Interviewer: What is the target, and where does the nanobody sit on it?

Designer: It is the ATPase subunit of phosphoribosylaminoimidazole carboxylase from Epsilonproteobacteria, possibly just one domain. The site spans strands and nearby loops, mixing aromatic, polar and charged side chains. Every structure and outcome here is computed rather than measured.

Interviewer: The target sequence is: MKNSNLFEIEQLPQIDSEIFETLIKHKNVTVKKIISNTLKTPQTFVQEEDEFVVLLKGCAKIEINGEIKKLKAGDWLFIPANTTHTLIKTKKTAVWLAVYIY

The starting nanobody is: QVQLQQSGGGLVQAGGSLRLSCAASGRTSRIHAVGWFRQAPGKEREFVGGIKMADSATTYADSVRGRFTISRDDAKATVYLQMNSLKPEDTAVYYCATLTPVSDDGTRNYQVIWGQGTQVTVSS

Predicted structure:
Amino acid sequence: MKNSNLFEIEQLPQIDSEIFETLIKHKNVTVKKIISNTLKTPQTFVQEEDEFVVLLKGCAKIEINGEIKKLKAGDWLFIPANTTHTLIKTKKTAVWLAVYIY
Amino acid sequence: QVQLQQSGGGLVQAGGSLRLSCAASGRTSRIHAVGWFRQAPGKEREFVGGIKMADSATTYADSVRGRFTISRDDAKATVYLQMNSLKPEDTAVYYCATLTPVSDDGTRNYQVIWGQGTQVTVSS
């Protein structure tokens, strides 16, 4: 039987990359699990939805609105719609839960 | 993977015109939108205009509306920024960027891929 545990990683992405897995799509809400494997090359994102994202495992550095934020497990961010943000790096295997609301 | 190659910049007199090109290669069928941005010295990068690939809908920043036009040539996988009635305040490095969905589930979260930038200088 498949386990519904966010910390279980069935497919680890390559070093310096990420995998986005959709867990729930319901009405105006999408929930995704994100796995980042030792990201070294900064990646820039923008979304049309409001985003609540929490770092569940690992460490990360993110730039939003010109401000660099250092995150550890348990830290969360709210990223308003149409806000460009850059994931600068992650340490170890980082696991995220993201909730998108449109 | 999408790669972008920009061309078409340069020096022009105020009131003149330039056309910038943004040629895409790689997995271009997944591109949701192409945007144009600019960054003047000492300023933050600002949105200029964009085009959605599904229906060619365009949007423009107020500062360029009526002067700049975005078009596309699908055979060359290229998007253009036609800039007319140029002003000295349009002087900047211009960047194209593509928005590609992070997953294929209809999500509206996009990875942004930037072009290398091209200088536009408008002299009076």

How do they meet?

Designer: Through the binder's CDR3 loop. Its Arg108, Tyr110 and Val112 pair backbone to backbone with target Glu48, Val46 and Thr44. Its Val102 rests against target Phe20 and Phe45, while its Asp105 hydrogen-bonds to target Thr22 and Lys25 and forms a salt bridge with Lys32.

Interviewer: In the first round, does the binder hold on more tightly with Asp105 to His and Arg108 to Trp?

Designer: Seemingly not; its predicted grip loosens greatly. No reliable pose emerges, so contacts cannot explain it, though removing an acid beside target Lys32 may contribute.

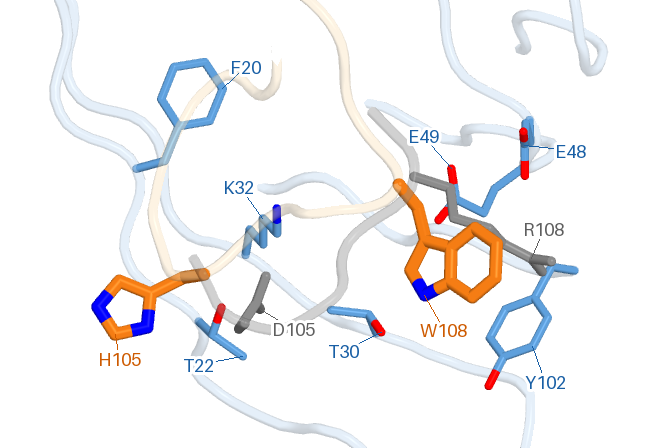
Arg108 to Trp and Asp105 to His, old side chains gray and new orange, with target Thr22, Lys32 and Glu48 in blue. Dashes in these pictures mark polar contacts in a single prediction; some don't hold up in repeat predictions, and the text doesn't count them.

Interviewer: Do Asn109 to Gln and Val112 to Ile improve binding, or are they a liability?

Designer: They improve predicted binding, and this becomes the current lead. Gln109 still meets target Gln47 and Tyr100, and Ile112 keeps the backbone bond to target Thr44. Each adds a carbon while preserving its chemistry, perhaps fitting more snugly, but the contacts show no clear cause.

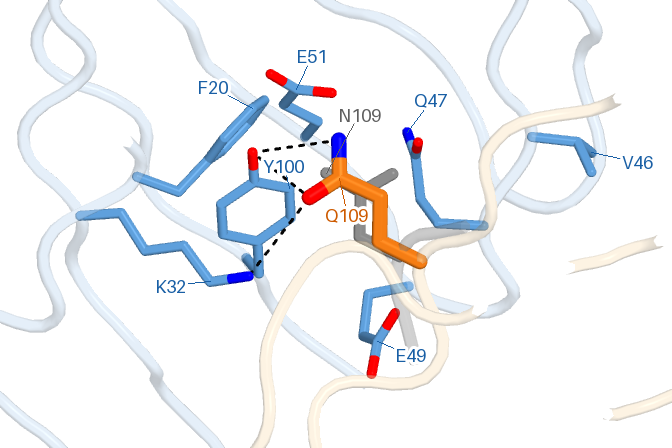
Asn109 to Gln near target Lys32, Gln47 and Tyr100.

Interviewer: What consequence do Thr100 to Asn and Arg108 to Lys have?

Designer: Modelled binding becomes stronger, so both carry forward. Binder position 100 has no lasting target contact either way. Lys108 keeps the backbone bonds to target Glu48 and Glu49 without arginine's salt bridge to Glu48, and binder Tyr110 settles against target Val46. Neither substitution can be credited alone.

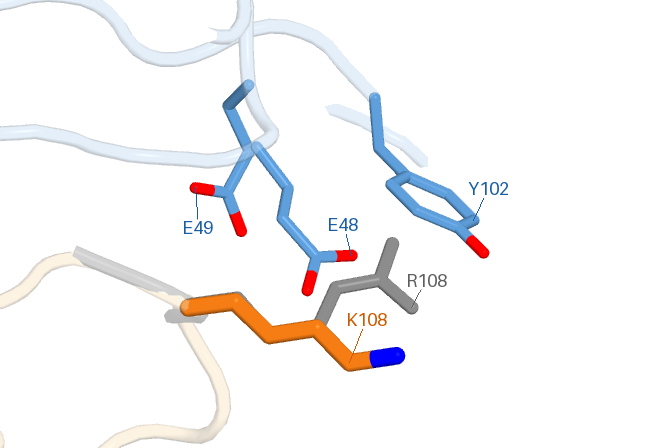
Arg108 to Lys beside target Glu48, Glu49 and Tyr102.

Interviewer: Is binding diminished with Asp105 to Glu and Gly106 to Asp?

Designer: No, it is predicted to be about the same, and the current lead stays. Glu105 retains only the bond to target Thr22, while Asp106 picks up a backbone bond to target Lys25. Binder Ser103 releases target Lys32, but new bonds to target Glu48 and Glu49 may compensate.

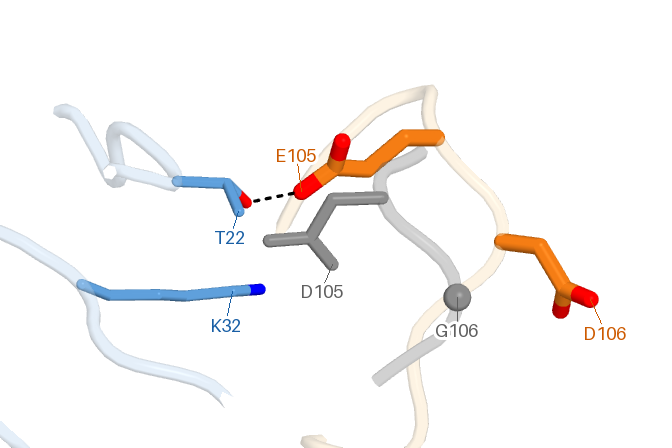
Asp105 to Glu and Gly106 to Asp near target Thr22 and Lys32, with the old binder overlaid on the new pose.

Interviewer: Should Val102 to Met and Lys108 to Arg go into affinity maturation?

Designer: No; they seem to undermine predicted binding. Met102 touches the same target phenylalanines as valine, and Arg108 adds a bond to target Tyr102, but binder Gln109 loses its bond to target Tyr100. Flexible methionine may suit that aromatic patch less than compact valine.

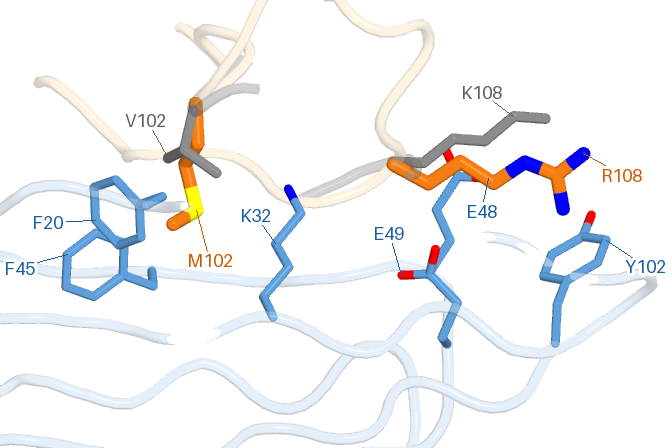
Lys108 to Arg and Val102 to Met with target Phe20, Phe45 and Glu48.

Interviewer: Does Ser103 to Trp with Asp105 to Asn give a tighter hold?

Designer: Seemingly not; the computed grip is far looser. Serine and aspartate both engage target Lys32, and their replacements yield no dependable pose. Added bulk and lost charge are plausible causes.

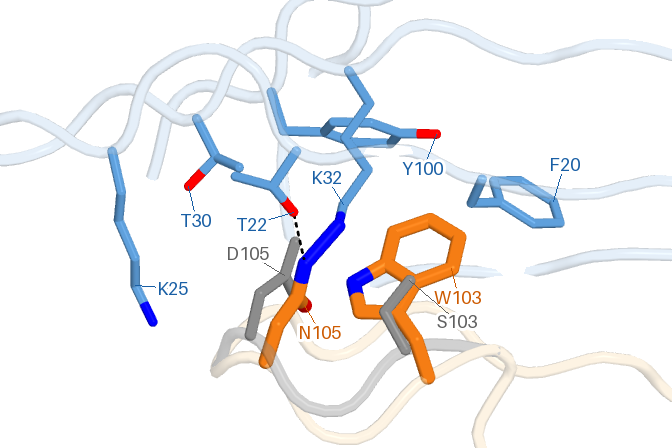
Asp105 to Asn and Ser103 to Trp near target Phe20, Thr22 and Lys32.

Interviewer: Are Leu99 to Met and Asp105 to Gly a help or a liability?

Designer: A liability, the predictions say. Met99 only grazes target Val46, as leucine does. Gly105 gives up aspartate's links to target Thr22, Lys25 and Lys32, which looks the likelier cost.

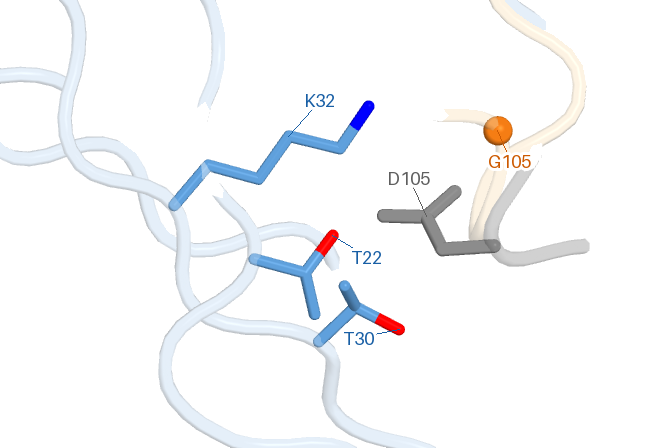
Asp105 to Gly beside target Thr22, Thr30 and Lys32.

Interviewer: What do Ser103 to Asp and Asp105 to Thr do to binding?

Designer: It is predicted to weaken. Asp103 turns serine's hydrogen bond with target Lys32 into a salt bridge, while Thr105 keeps target Thr22 but loses both lysines. Moving the acid along the loop is apparently an uneven trade.

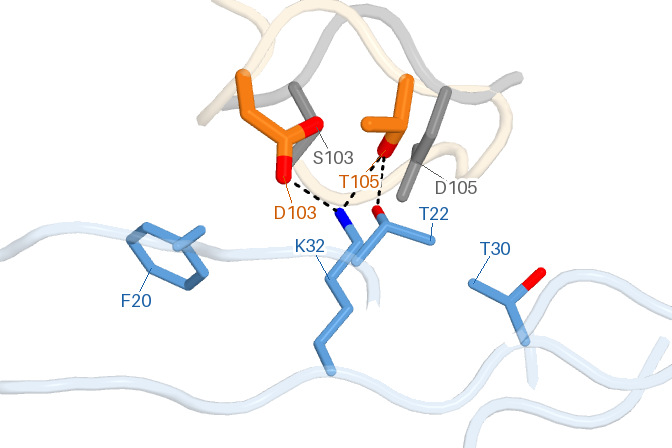
Asp105 to Thr and Ser103 to Asp with target Phe20, Thr22 and Lys32.

Interviewer: Is binding diminished by Val102 to Pro and Ser103 to Gly?

Designer: Yes, severely in the prediction, with no trustworthy pose. Proline restricts the backbone and glycine frees it, which could distort the stretch that otherwise meets target Phe20, Phe45 and Lys32.

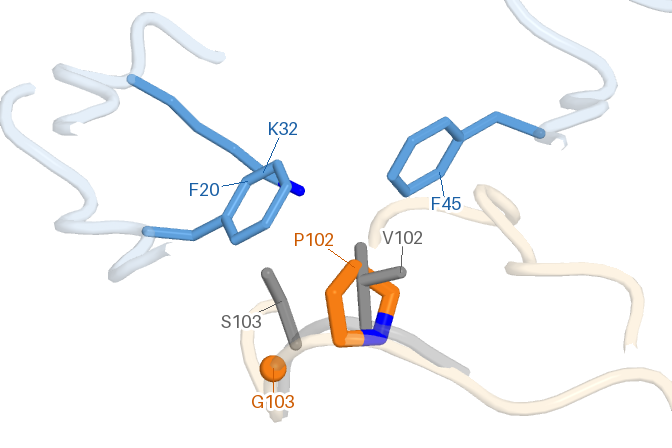
Val102 to Pro and Ser103 to Gly near target Phe20, Lys32 and Phe45.

Interviewer: Should Tyr110 to Leu and Gln111 to Asn be carried forward?

Designer: No; they are expected to undermine binding badly. Leu110 keeps the backbone bond to target Val46 but loses the packing there, and binder Lys108 loses its backbone pairing with target Glu48. Asn111 still reaches target Gln43 and Phe45, so I suspect the missing ring.

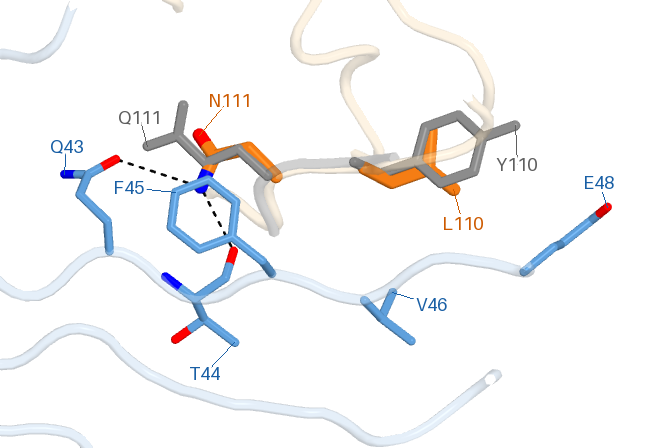
Gln111 to Asn and Tyr110 to Leu along target Gln43, Phe45 and Val46.

Interviewer: Does the variant with Gln109 to Ser and Gln111 to Asp hold more tightly?

Designer: Seemingly not; its modelled grip loosens sharply, leaving no credible pose. Binder Gln109 spans target Lys32, Gln47 and Tyr100, and Gln111 meets target Gln43 and Phe45. The shorter pair may simply fall short.

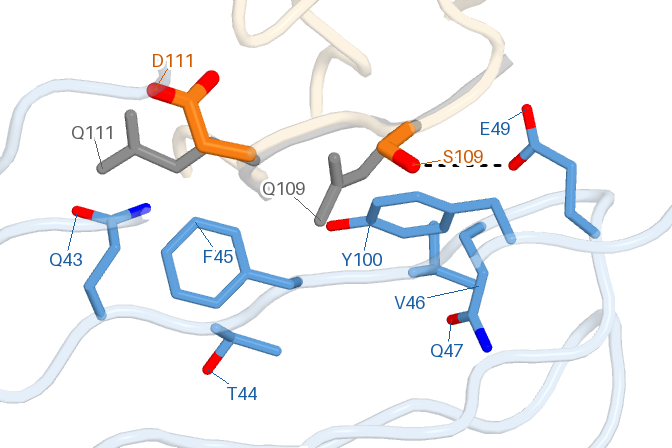
Gln109 to Ser and Gln111 to Asp near target Gln43, Gln47 and Tyr100.

Interviewer: Do Val102 to Trp and Ser103 to Glu improve binding or harm it?

Designer: They are a large predicted liability. Yet Trp102 extends its packing to target Tyr100, and Glu103 forms a salt bridge with target Lys32. Binder Gln109 loses its bond to target Tyr100, so the bigger side chains may displace their neighbours.

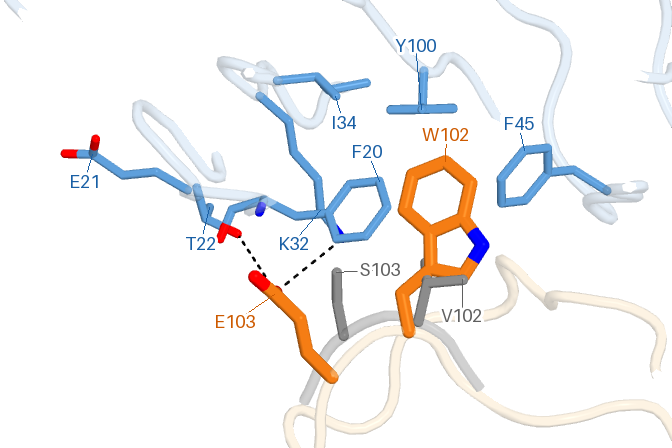
Val102 to Trp and Ser103 to Glu with target Phe20, Lys32, Phe45 and Tyr100.

Interviewer: What follows from Leu99 to Ile and Thr107 to Ala?

Designer: Computed binding becomes weaker. Ile99 loses only a marginal touch on target Val46. Ala107 lacks threonine's hydroxyl for bonding to target Lys32 and sheds its packing against target Thr30 and Glu49, probably the greater loss.

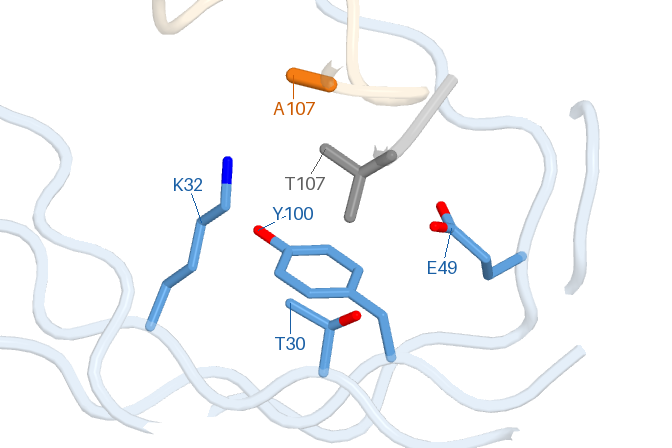
Thr107 to Ala beside target Thr30, Lys32 and Glu49.

Interviewer: Is binding diminished with Pro101 to Arg and Thr107 to Asp?

Designer: No; predicted binding is enhanced, and both join the current lead. Asp107 trades threonine's contacts for a salt bridge with target Lys32. Binder Tyr110 gains a bond to target Glu48, and Gln109 bonds to target Glu49 in place of Tyr100. Arg101, like proline, makes no stable contact, but could matter through loop shape.

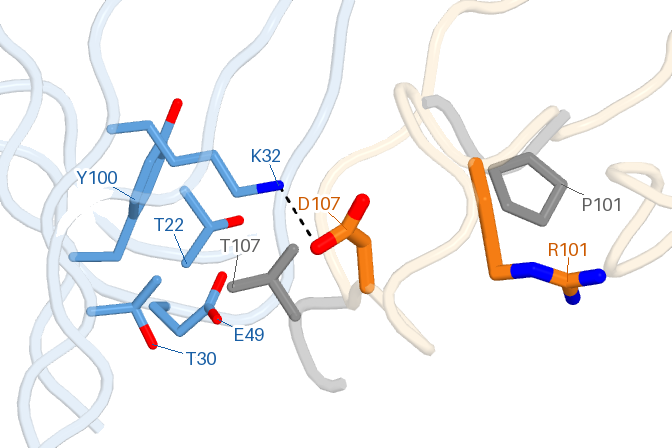
Thr107 to Asp and Pro101 to Arg with target Thr30, Lys32 and Glu49.

Interviewer: Should Asp107 to Glu and Tyr110 to Met be adopted?

Designer: No; they seem to undermine modelled binding heavily. Glu107 preserves the salt bridge, but Met110 loses tyrosine's packing against target Val46 and Glu48 and its bond to Glu48. Binder Lys108 loses its backbone pairing, as in the Leu110 variant, suggesting the ring steadies this stretch.

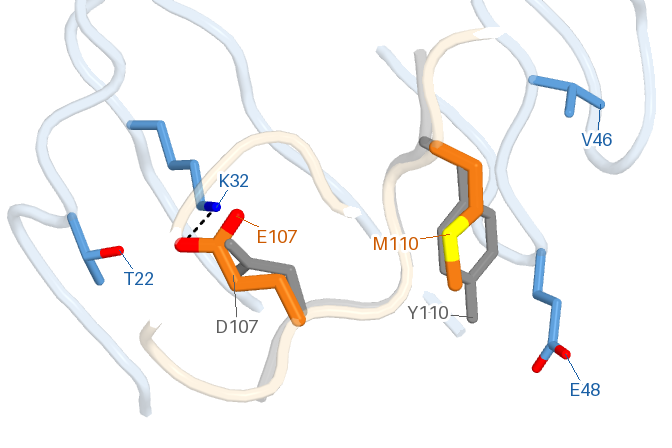
Tyr110 to Met and Asp107 to Glu near target Lys32, Val46 and Glu48.

Interviewer: Do Asp105 to Arg and Asp107 to Glu tighten the hold?

Designer: Seemingly not; the predicted hold is much looser. Glu107 again pairs with target Lys32, but Arg105 loses the bonds to target Thr22 and Lys25. A long, positive side chain probably sits poorly near those lysines.

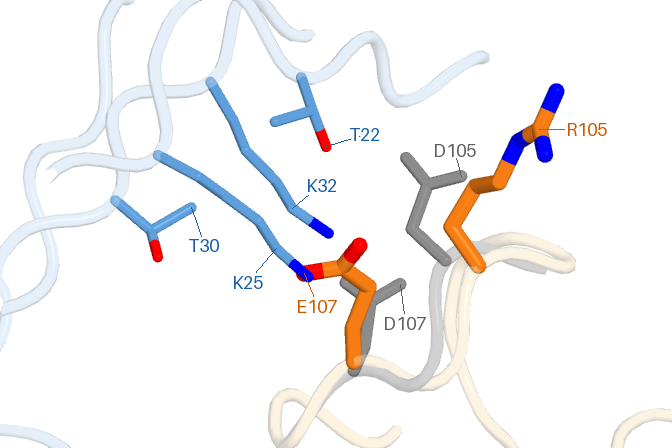
Asp107 to Glu and Asp105 to Arg beside target Thr22, Lys25 and Lys32.

Interviewer: Are Asp107 to Gln and Gln109 to Glu an improvement or a liability?

Designer: A liability for computed binding. Gln107 exchanges the salt bridge for hydrogen bonds to target Lys32 and Glu49. Glu109 bonds to target His85 and Tyr100 but lies near target Glu51, where repulsion may outweigh those gains.

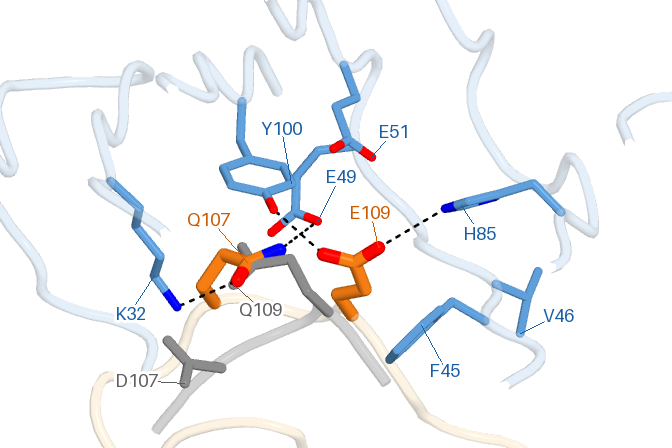
Gln109 to Glu and Asp107 to Gln with target Lys32, Glu51, His85 and Tyr100.

Interviewer: What effect do Val102 to Tyr and Gln109 to Val have?

Designer: Expected binding becomes far weaker. The new tyrosine meets the same target phenylalanines, adding bulk without new partners. Val109 still lies against target Gln47 and Tyr100, but cannot make glutamine's hydrogen bonds to target Lys32 and Glu49. Either change could be responsible.

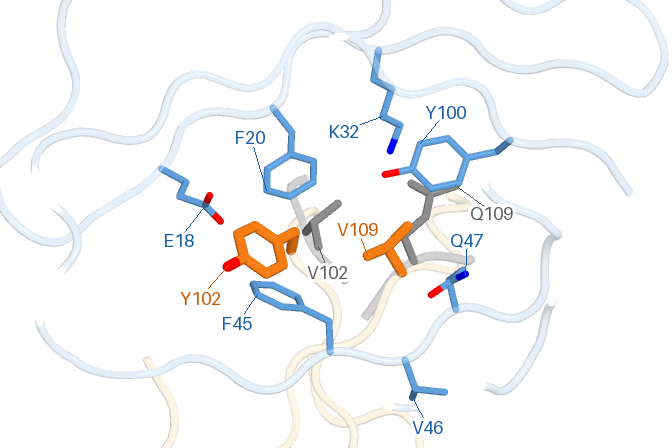
Gln109 to Val and Val102 to Tyr near target Phe20, Phe45, Gln47 and Tyr100.

Interviewer: Is binding diminished by Ser103 to Phe and Asp107 to Glu?

Designer: Yes, greatly, by prediction. Phe103 replaces serine's hydrogen bond with packing against target Phe20, Lys32 and Tyr100, and Glu107 pairs with target Lys25 as well as Lys32. However, binder Gln109 loses its bonds to target Lys32 and Glu49, and Gln111 its bond to target Gln43, perhaps through crowding.

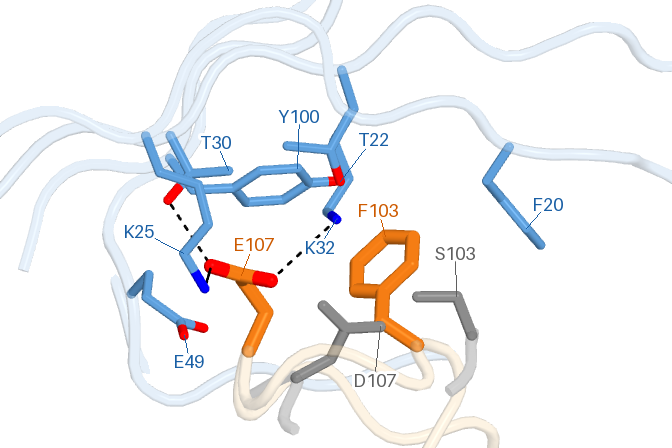
Asp107 to Glu and Ser103 to Phe with target Phe20, Lys25, Lys32 and Tyr100.

Interviewer: Which design comes out best overall?

Designer: The one combining Thr100 to Asn, Pro101 to Arg, Thr107 to Asp, Arg108 to Lys, Asn109 to Gln and Val112 to Ile. It is predicted to bind far better than the start, with a confidently modelled interface.

Its sequence is: QVQLQQSGGGLVQAGGSLRLSCAASGRTSRIHAVGWFRQAPGKEREFVGGIKMADSATTYADSVRGRFTISRDDAKATVYLQMNSLKPEDTAVYYCATLNRVSDDGDKQYQIIWGQGTQVTVSS

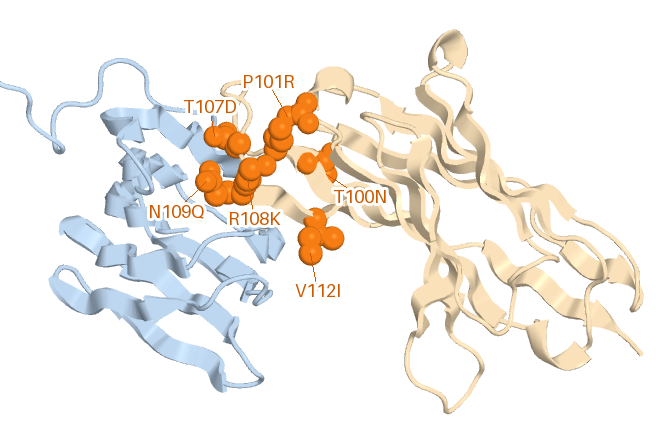
The whole final complex, target pale blue and binder pale orange, with side chains that differ from the start as orange spheres.

Interviewer: So what does this target want from a binder?

Designer: The predictions favor a CDR3 whose positions 108, 110 and 112 pair along the backbone of target Glu48, Val46 and Thr44. Lysine, tyrosine and isoleucine serve there, with the tyrosine offering both a ring for packing and a hydroxyl. They also favor compact Val102 against the target's phenylalanines, and glutamines at 109 and 111, long enough to pack and hydrogen-bond together. Target Lys32 is best met by small, polar Ser103 and acidic Asp107, with Asp105 holding target Thr22 and Lys25.

Because the substitutions come in pairs, these individual preferences are inferences. Still, the predictions argue against bulk at binder 102 or 103, losing the acid at 105, an acid or a nonpolar residue at 109, and removing the ring at 110. Extra contacts from a larger side chain seem a poor bargain when its neighbours lose theirs.